Side-chain replacements in a minibinder against ribosomal protein uL5

The target was the large ribosomal subunit protein uL5: MTTTEKALPRLKQRYREEIREALQQEFNYANVMQIPGVVKVVVNMGVGDAARDAKLINGAINDLALITGQKPEVRRARKSIAQFKLREGMPIGARVTLRGDRMWEFLDRLISIALPRIRDFRGLSPKQFDGTGNYTFGLNEQSMFHEIDVDSIDRPRGMDITVVTTATNDAEGRALLRALGFPFKEN

The starting design was a minibinder of 63 residues: DEFVEKKLRDFDEEFDEKVRPKLSKRYSPERVEENKEGFRDVARQIAEAYAEQAREEEEKRRQ

Here is the predicted structure of the unmutated complex.
Amino acid sequence: MTTTEKALPRLKQRYREEIREALQQEFNYANVMQIPGVVKVVVNMGVGDAARDAKLINGAINDLALITGQKPEVRRARKSIAQFKLREGMPIGARVTLRGDRMWEFLDRLISIALPRIRDFRGLSPKQFDGTGNYTFGLNEQSMFHEIDVDSIDRPRGMDITVVTTATNDAEGRALLRALGFPFKEN
Amino acid sequence: DEFVEKKLRDFDEEFDEKVRPKLSKRYSPERVEENKEGFRDVARQIAEAYAEQAREEEEKRRQ
């Protein structure tokens, strides 16, 4: 029984009703607690060279606000980088951590709307896992997000998106993300 | 100081013009304001760090 009127994000409902069962059958989990799930999604956007121009700083921050709709954390440099005139601890950008229903809604928009709009998109690399089932990939511009008004883009901005899972290895993590609809390339 | 205040005025204007209308369609006024204040704090910290760096560079050139 699907009750989408209960305000559950549709991808969360699919995970609970279909994807968990599919993963259990594929990997023969003995305990339902072994079935992998998504913990959080982290979106990072840096403003390194953008600090020289106030519009570039505000543009990057506003893009992240539009895309995520959630309060950010300050991203800080971990090491001094003389080439970019950066000191350790210097604020260099923002990141947003998405959990719960907000995470599922973001993933749905990412998979269903944003990724298909990438020019010449050939799929995501299936190799960008960290050995424990977490996946990170980069986007080169923000224009694939519907929330961004293309006519008001001052410059293309990249971001890194990390999907943190409860998988214990990359094979399980990849299977989870594939079942959710992540468009991995085959070769 | 004047540099930082100008960047914050620019942030407030751009956020209220371009971001607030879109977020307000989906989120409560309290959530939109919380987002604005969070991103404003990020903008402030970045502007302050670069203003300090710029003053240090200016000081070196005048030696």
């Amino acid at each position: 029984m699907t009750t989408t009127e209960k305000a559950l994000p549709r991808l969360k409902q699919r995970y609970r009703e279909e994807i968990r069962e599919a993963l259990q059958q594929e990997f023969n989990y003995a305990n339902v607690m072994q079935i992998p799930g998504v913990v959080k999604v982290v979106v990072n956007m840096g403003v390194g060279d953008a600090a020289r121009d106030a519009k570039l700083i505000n543009g990057a921050i506003n893009d992240l606000a539009l895309i995520t709709g959630q309060k950010p954390e300050v991203r800080r440099a971990r090491k001094s980088i003389a080439q970019f005139k950066l000191r350790e601890g210097m604020p260099i950008g923002a990141r947003v951590t998405l959990r719960g229903d907000r995470m599922w809604e973001f993933l749905d928009r990412l998979i269903s709307i944003a990724l298909p709009r990438i020019r010449d998109f050939r799929g995501l690399s299936p190799k960008q896992f960290d050995g424990t089932g977490n996946y990170t990939f980069g986007l080169n511009e923000q224009s694939m997000f519907h929330e961004i008004d293309v006519d008001s883009i001052d410059r293309p901005r990249g971001m890194d998106i990390t999907v943190v899972t409860t998988a214990t290895n990359d094979a399980e993590g990849r299977a989870l993300l594939r079942a959710l609809g992540f468009p991995f390339k085959e070769n | 100081d004047e540099f930082v205040e100008k960047k914050l005025r620019d942030f407030d204007e751009e956020f209220d013009e371009k971001v607030r209308p879109k977020l307000s369609k989906r989120y409560s006024p309290e959530r939109v304001e919380e987002n604005k204040e969070g991103f404003r704090d990020v903008a402030r910290q970045i502007a302050e760090a670069y203003a300090e760096q710029a003053r240090e560079e200016e000081e070196k050139r005048r030696q």

The site combined a helical face of the target, including I57, N58, I61, N62, A65 and L66, with strand residues V74 and A94 and loops bearing G69, P72, M90 and P91. Charged target residues, among them K85, R87, R102 and E147, lay around it. The binder met this surface with two helices. None of the binders was made or assayed, so all structures and binding effects are predictions. Each round was built on and compared with the reference, the best design up to that point.

The first round combined R26V and V42A. Binder R26 had formed a salt bridge with target E147, close to the like-charged R109, while V42 had rested against target I61, P72, V74 and A94. Predicted affinity fell steeply, and no reliable pose emerged. Removing an ion pair and shrinking a side chain in a nonpolar patch could each have contributed.

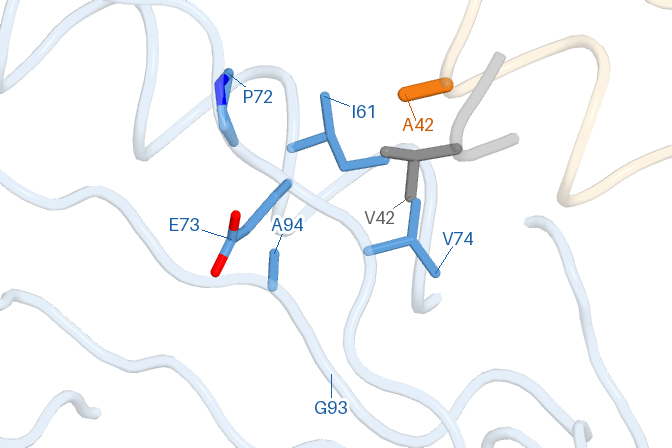
V42A near target I61, P72, V74 and A94, with the old side chain gray, the new one orange and target residues blue. In every panel, a dashed line is a polar contact in that particular model; the text goes by what most predictions agree on, which may be fewer bonds.

Round two changed the same salt-bridging and nonpolar positions with R26H and V42T. The modelled interaction became much weaker, again with no dependable placement. Histidine is shorter than arginine and mostly neutral, and threonine would put a hydroxyl among hydrophobic groups, so both may have suited their surroundings poorly.

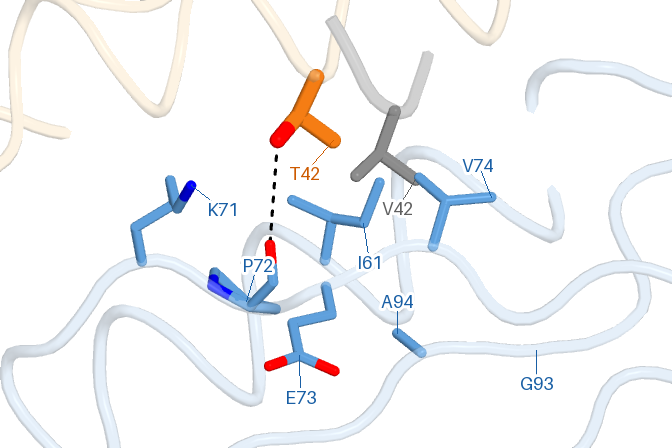
V42T with target I61, P72, V74 and A94.

E14Q, R26Y and Y27S came next. Binder E14 had only grazed target N58, G59 and N62, R26 had paired with E147, and Y27 had lain against G69. This variant was predicted to bind more weakly. Its pose was uncertain, but loss of the charge at 26 or the ring at 27 was a plausible cause.

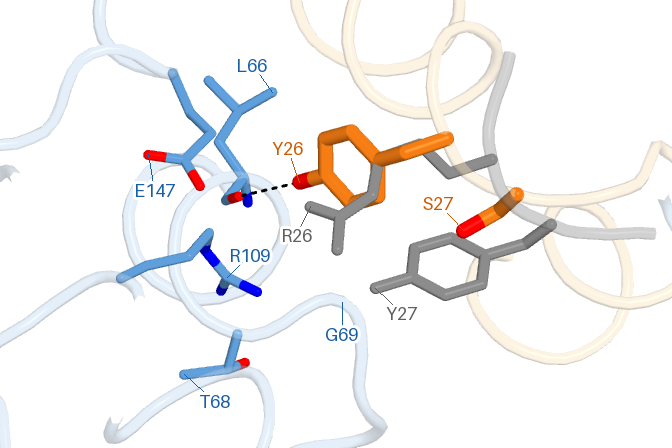
R26Y and Y27S near target G69, R109 and E147.

In round four, V19M and V42F enlarged two binder valines, the first touching target N62 and L66 and the second the patch around P72. Predicted affinity dropped sharply. The complex could not be modelled with confidence, though a rigid ring at 42 may have exceeded the available space.

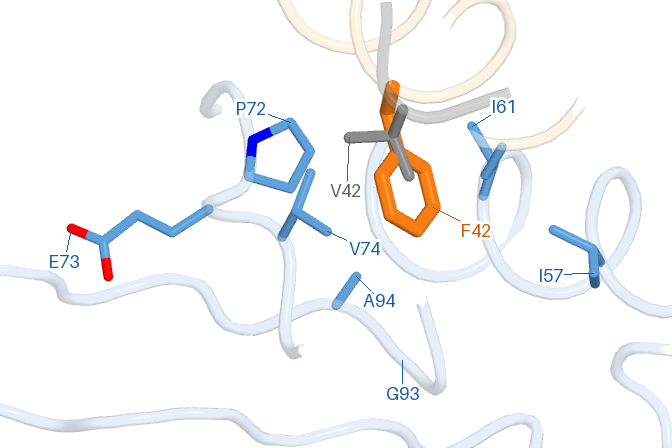
V42F beside target I61, P72, V74 and A94.

Round five introduced N35L and Q53E. Binder N35 had touched target Q70 and hydrogen-bonded to the backbone of G69 and K71, and Q53 had bonded to the backbone of K85. Predicted affinity was essentially unchanged, and the starting design remained the reference. L35 lay against G69 and Q70, and E53 against K85, without those hydrogen bonds. Binder L23 also reached target L66, so new nonpolar contact may have offset the polar losses.

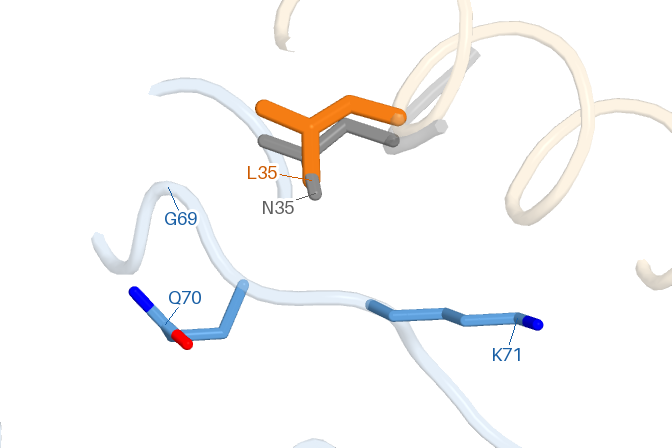
N35L beside target G69, Q70 and K71.

K18A, E34L and E57R made up round six. Binder K18 had scarcely reached target L66 and S152, E34 had leaned on K71, and E57 had formed a salt bridge with K85. The modelled interaction weakened, and no clear pose was found. Both replacements of glutamate removed negative charge near a target lysine, and arginine may have added repulsion.

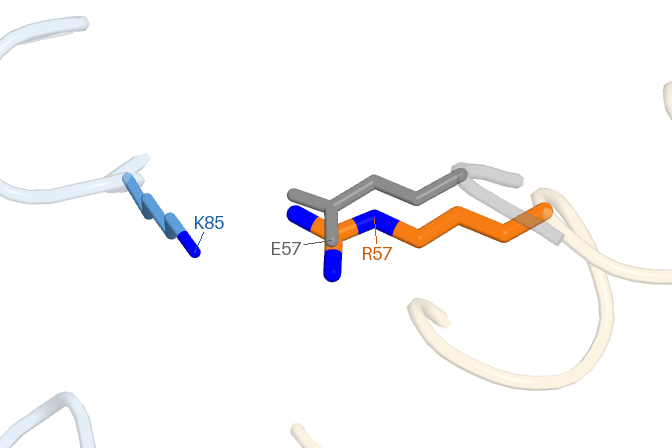
E57R and target K85.

Round seven paired K18M, at that same marginal position, with R31D. Binder R31 had hydrogen-bonded to the backbone of target G69 and touched R102 despite their like charges. The variant was predicted to bind more weakly and lacked a trustworthy pose. Aspartate might seem a better partner for R102, but it cannot donate the hydrogen bond, which may have mattered more.

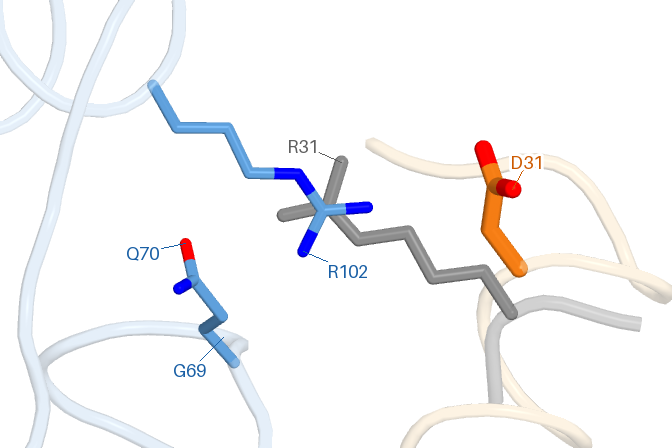
R31D near target G69, Q70 and R102.

In round eight, K7Y replaced a binder lysine lying on target A54 and I57, and E14D shortened the glutamate near N58. The modelled interaction stayed about as strong, and neither replacement was kept. Y7 hydrogen-bonded to N58 and the backbone of A54, while D14 remained peripheral. Elsewhere, binder E57 lost its salt bridge to K85 and Q45 left P91, perhaps cancelling the gain.

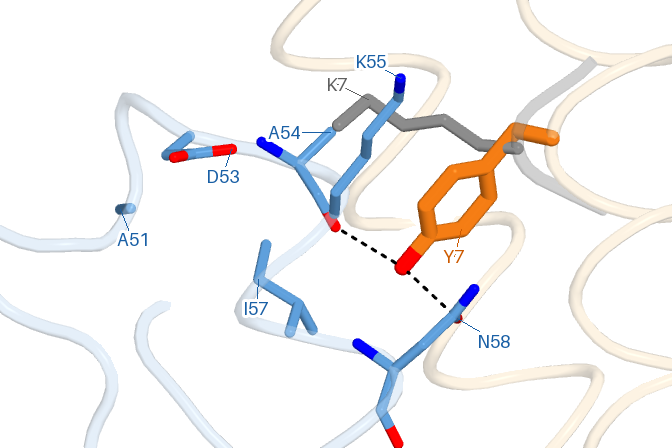
K7Y with target A54, I57 and N58.

Round nine brought together V19F, K22Q and E57A. Binder V19 and K22 had both contacted target L66, K22 had also bonded to the backbone of E147, and E57 had paired with K85. A large fall in predicted affinity followed. Without a credible pose, crowding at 19 could not be distinguished from the loss of the charged side chains.

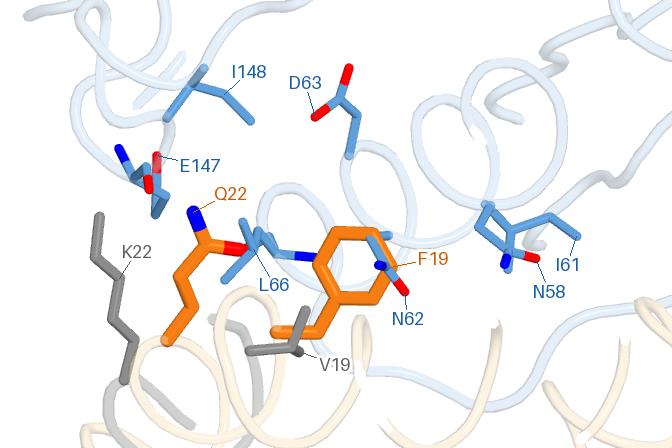
K22Q and V19F, overlaid on the earlier design's pose, near target N62, L66 and E147.

V19Q and L23F followed in round ten. Binder V19 had sat against target N62 and L66, and L23 had just brushed A65 and G69. The design was predicted to bind far more weakly, with its position unresolved. A polar amide may have been a poor neighbour for L66, or the ring too bulky beside A65.

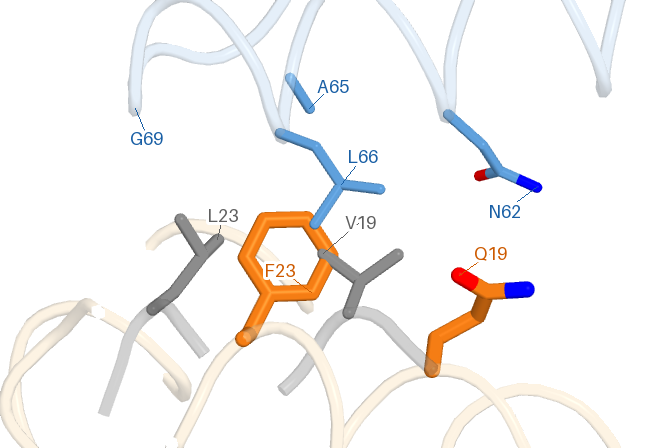
L23F and V19Q near target N62, A65, L66 and G69.

Round eleven tested A43F and Y50M. Binder A43 had made little contact with target N58 and I61, and Y50 had rested on A51 and M90. Predicted affinity rose, and this design became the reference. F43 spread across target A54, I57, N58 and I61, while M50 lay along R52, D53, A54 and I57. Binder E14 also gained a hydrogen bond to N58. Better coverage of the hydrophobic helical face was the likely reason, although the two replacements were never separated.

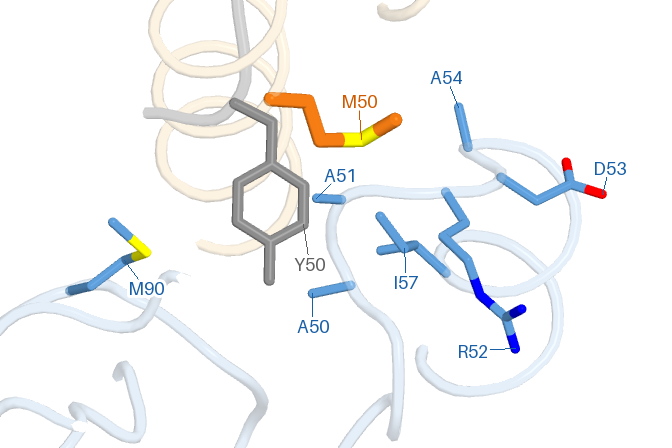
Y50M among target A51, R52, D53, A54, I57 and M90.

Round twelve applied L23F and R26L. In the new reference, binder L23 still only skirted target A65 and G69, and R26 lay near R109 without bridging to E147. The modelled interaction became far weaker, leaving no convincing pose. Any relief of repulsion from R109 was evidently insufficient, and the ring at 23, shared with round ten, was again a suspect.

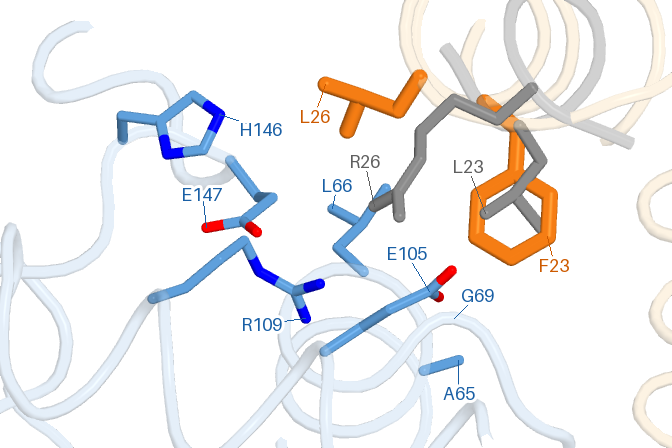
L23F and R26L near target A65, G69, R109 and E147.

R26K and N35M were combined in round thirteen. Binder R26 lay near target R109, and N35 now hydrogen-bonded to the backbone of Q70 and K71. The variant was predicted to bind more tightly and took over as the reference. K26 restored the salt bridge with target E147, M35 covered A65, G69 and Q70, and binder L23 settled against L66. Lysine may have placed its charge better than arginine, while flexible methionine extended the nonpolar contact.

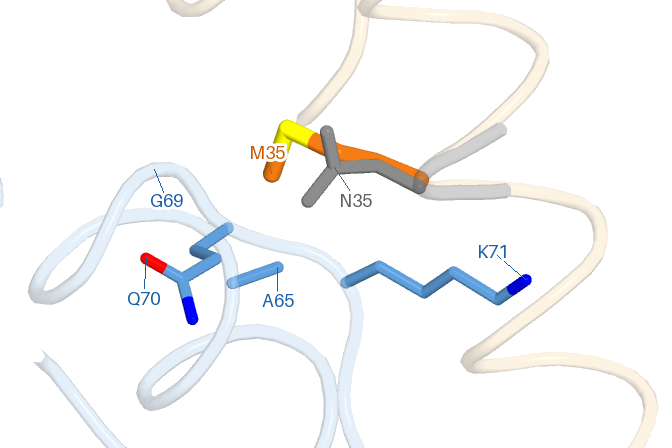
N35M with target A65, G69, Q70 and K71.

Round fourteen comprised D1N, Y27F and V42L. Binder D1 had no lasting target contact, Y27 lay on target G69, and V42 touched P72, V74 and A94. Predicted affinity fell a long way. F27 stayed on G69 and L42 additionally reached I61, although binder M35, Q45 and I46 lost contact with A65, P91 and G93, respectively. These modest shifts did not explain so large a decline.

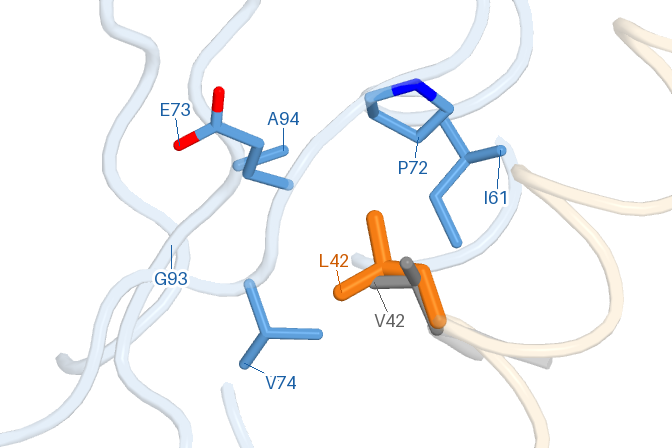
V42L among target I61, P72, V74 and A94.

Round fifteen made the replacements V19M and Q45L. Binder V19 had touched target N62 and L66, while Q45 had contacted P91 and hydrogen-bonded to R76. The modelled interaction grew weaker. M19 kept the same neighbours, and L45 lay against V74 and P91 but could not bond to R76. That lost bond was a possible cause, though methionine at 19 may also have fitted poorly.

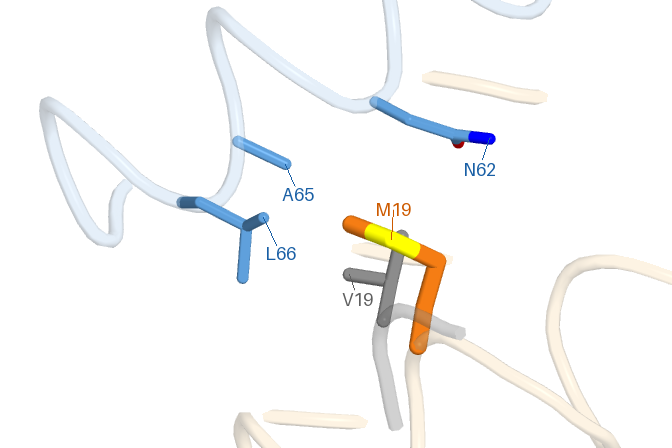
V19M beside target N62, A65 and L66.

In round sixteen, E14W, V19L and V42L were introduced together. Binder E14 had hydrogen-bonded to target N58, V19 had met N62 and L66, and V42 had touched P72, V74 and A94. Predicted affinity rose, making this design the reference. W14 lay across target N58, I61 and N62, and L19 retained valine's partners. L42 and binder F11 both reached I61, so fuller burial of that residue probably helped. V42L had also accompanied the steep decline in round fourteen, so its own effect remained unclear.

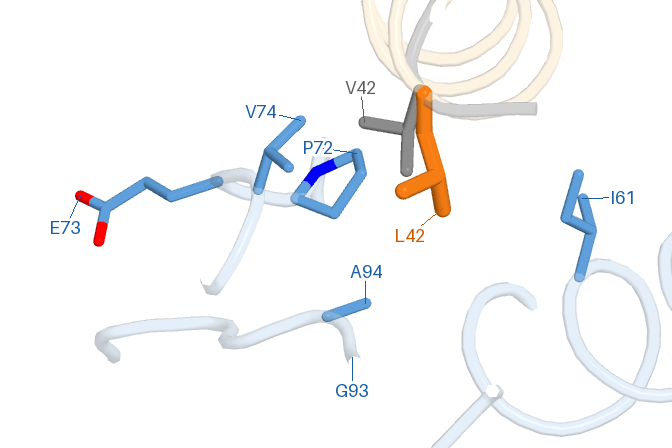
V42L next to target I61, P72, V74 and A94.

This last design was the best overall. It carried E14W, V19L, R26K, N35M, V42L, A43F and Y50M, had a confidently modelled interface and was predicted to bind far more tightly than the start.

Its sequence was: DEFVEKKLRDFDEWFDEKLRPKLSKKYSPERVEEMKEGFRDLFRQIAEAMAEQAREEEEKRRQ

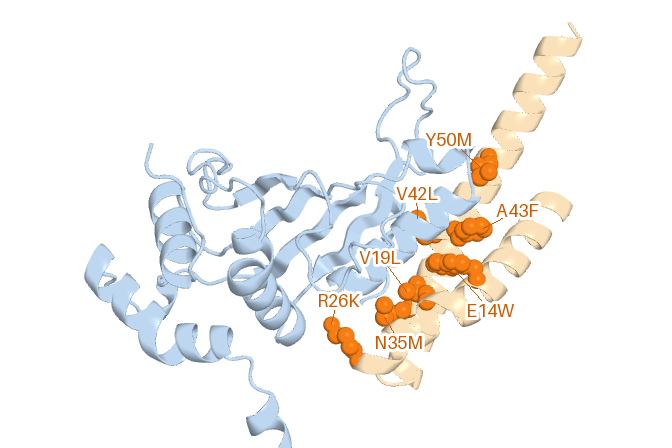
The final complex, with the target pale blue, the binder pale orange and side chains differing from the start as orange spheres.

Taken together, the predictions favored broad hydrophobic cover of target I61 and its neighbours, supplied by binder F11, W14, F39, F43 and I46. They favored a medium aliphatic side chain at binder 42 against target P72, V74 and A94, aliphatic residues at 19 and 23 against L66 and A65, and methionine at 35 and 50. Around this core, the preferred design kept polar partners: binder K26 for target E147, R31 for the G69 backbone, Q45 for R76, and glutamates for K71 and R87.

The predictions disfavored designs with alanine, threonine or phenylalanine at binder 42, methionine, phenylalanine or glutamine at 19, phenylalanine at 23, an uncharged residue at 26, or aspartate at 31. Because every round combined replacements, these preferences describe combinations and remain inferences for any single position.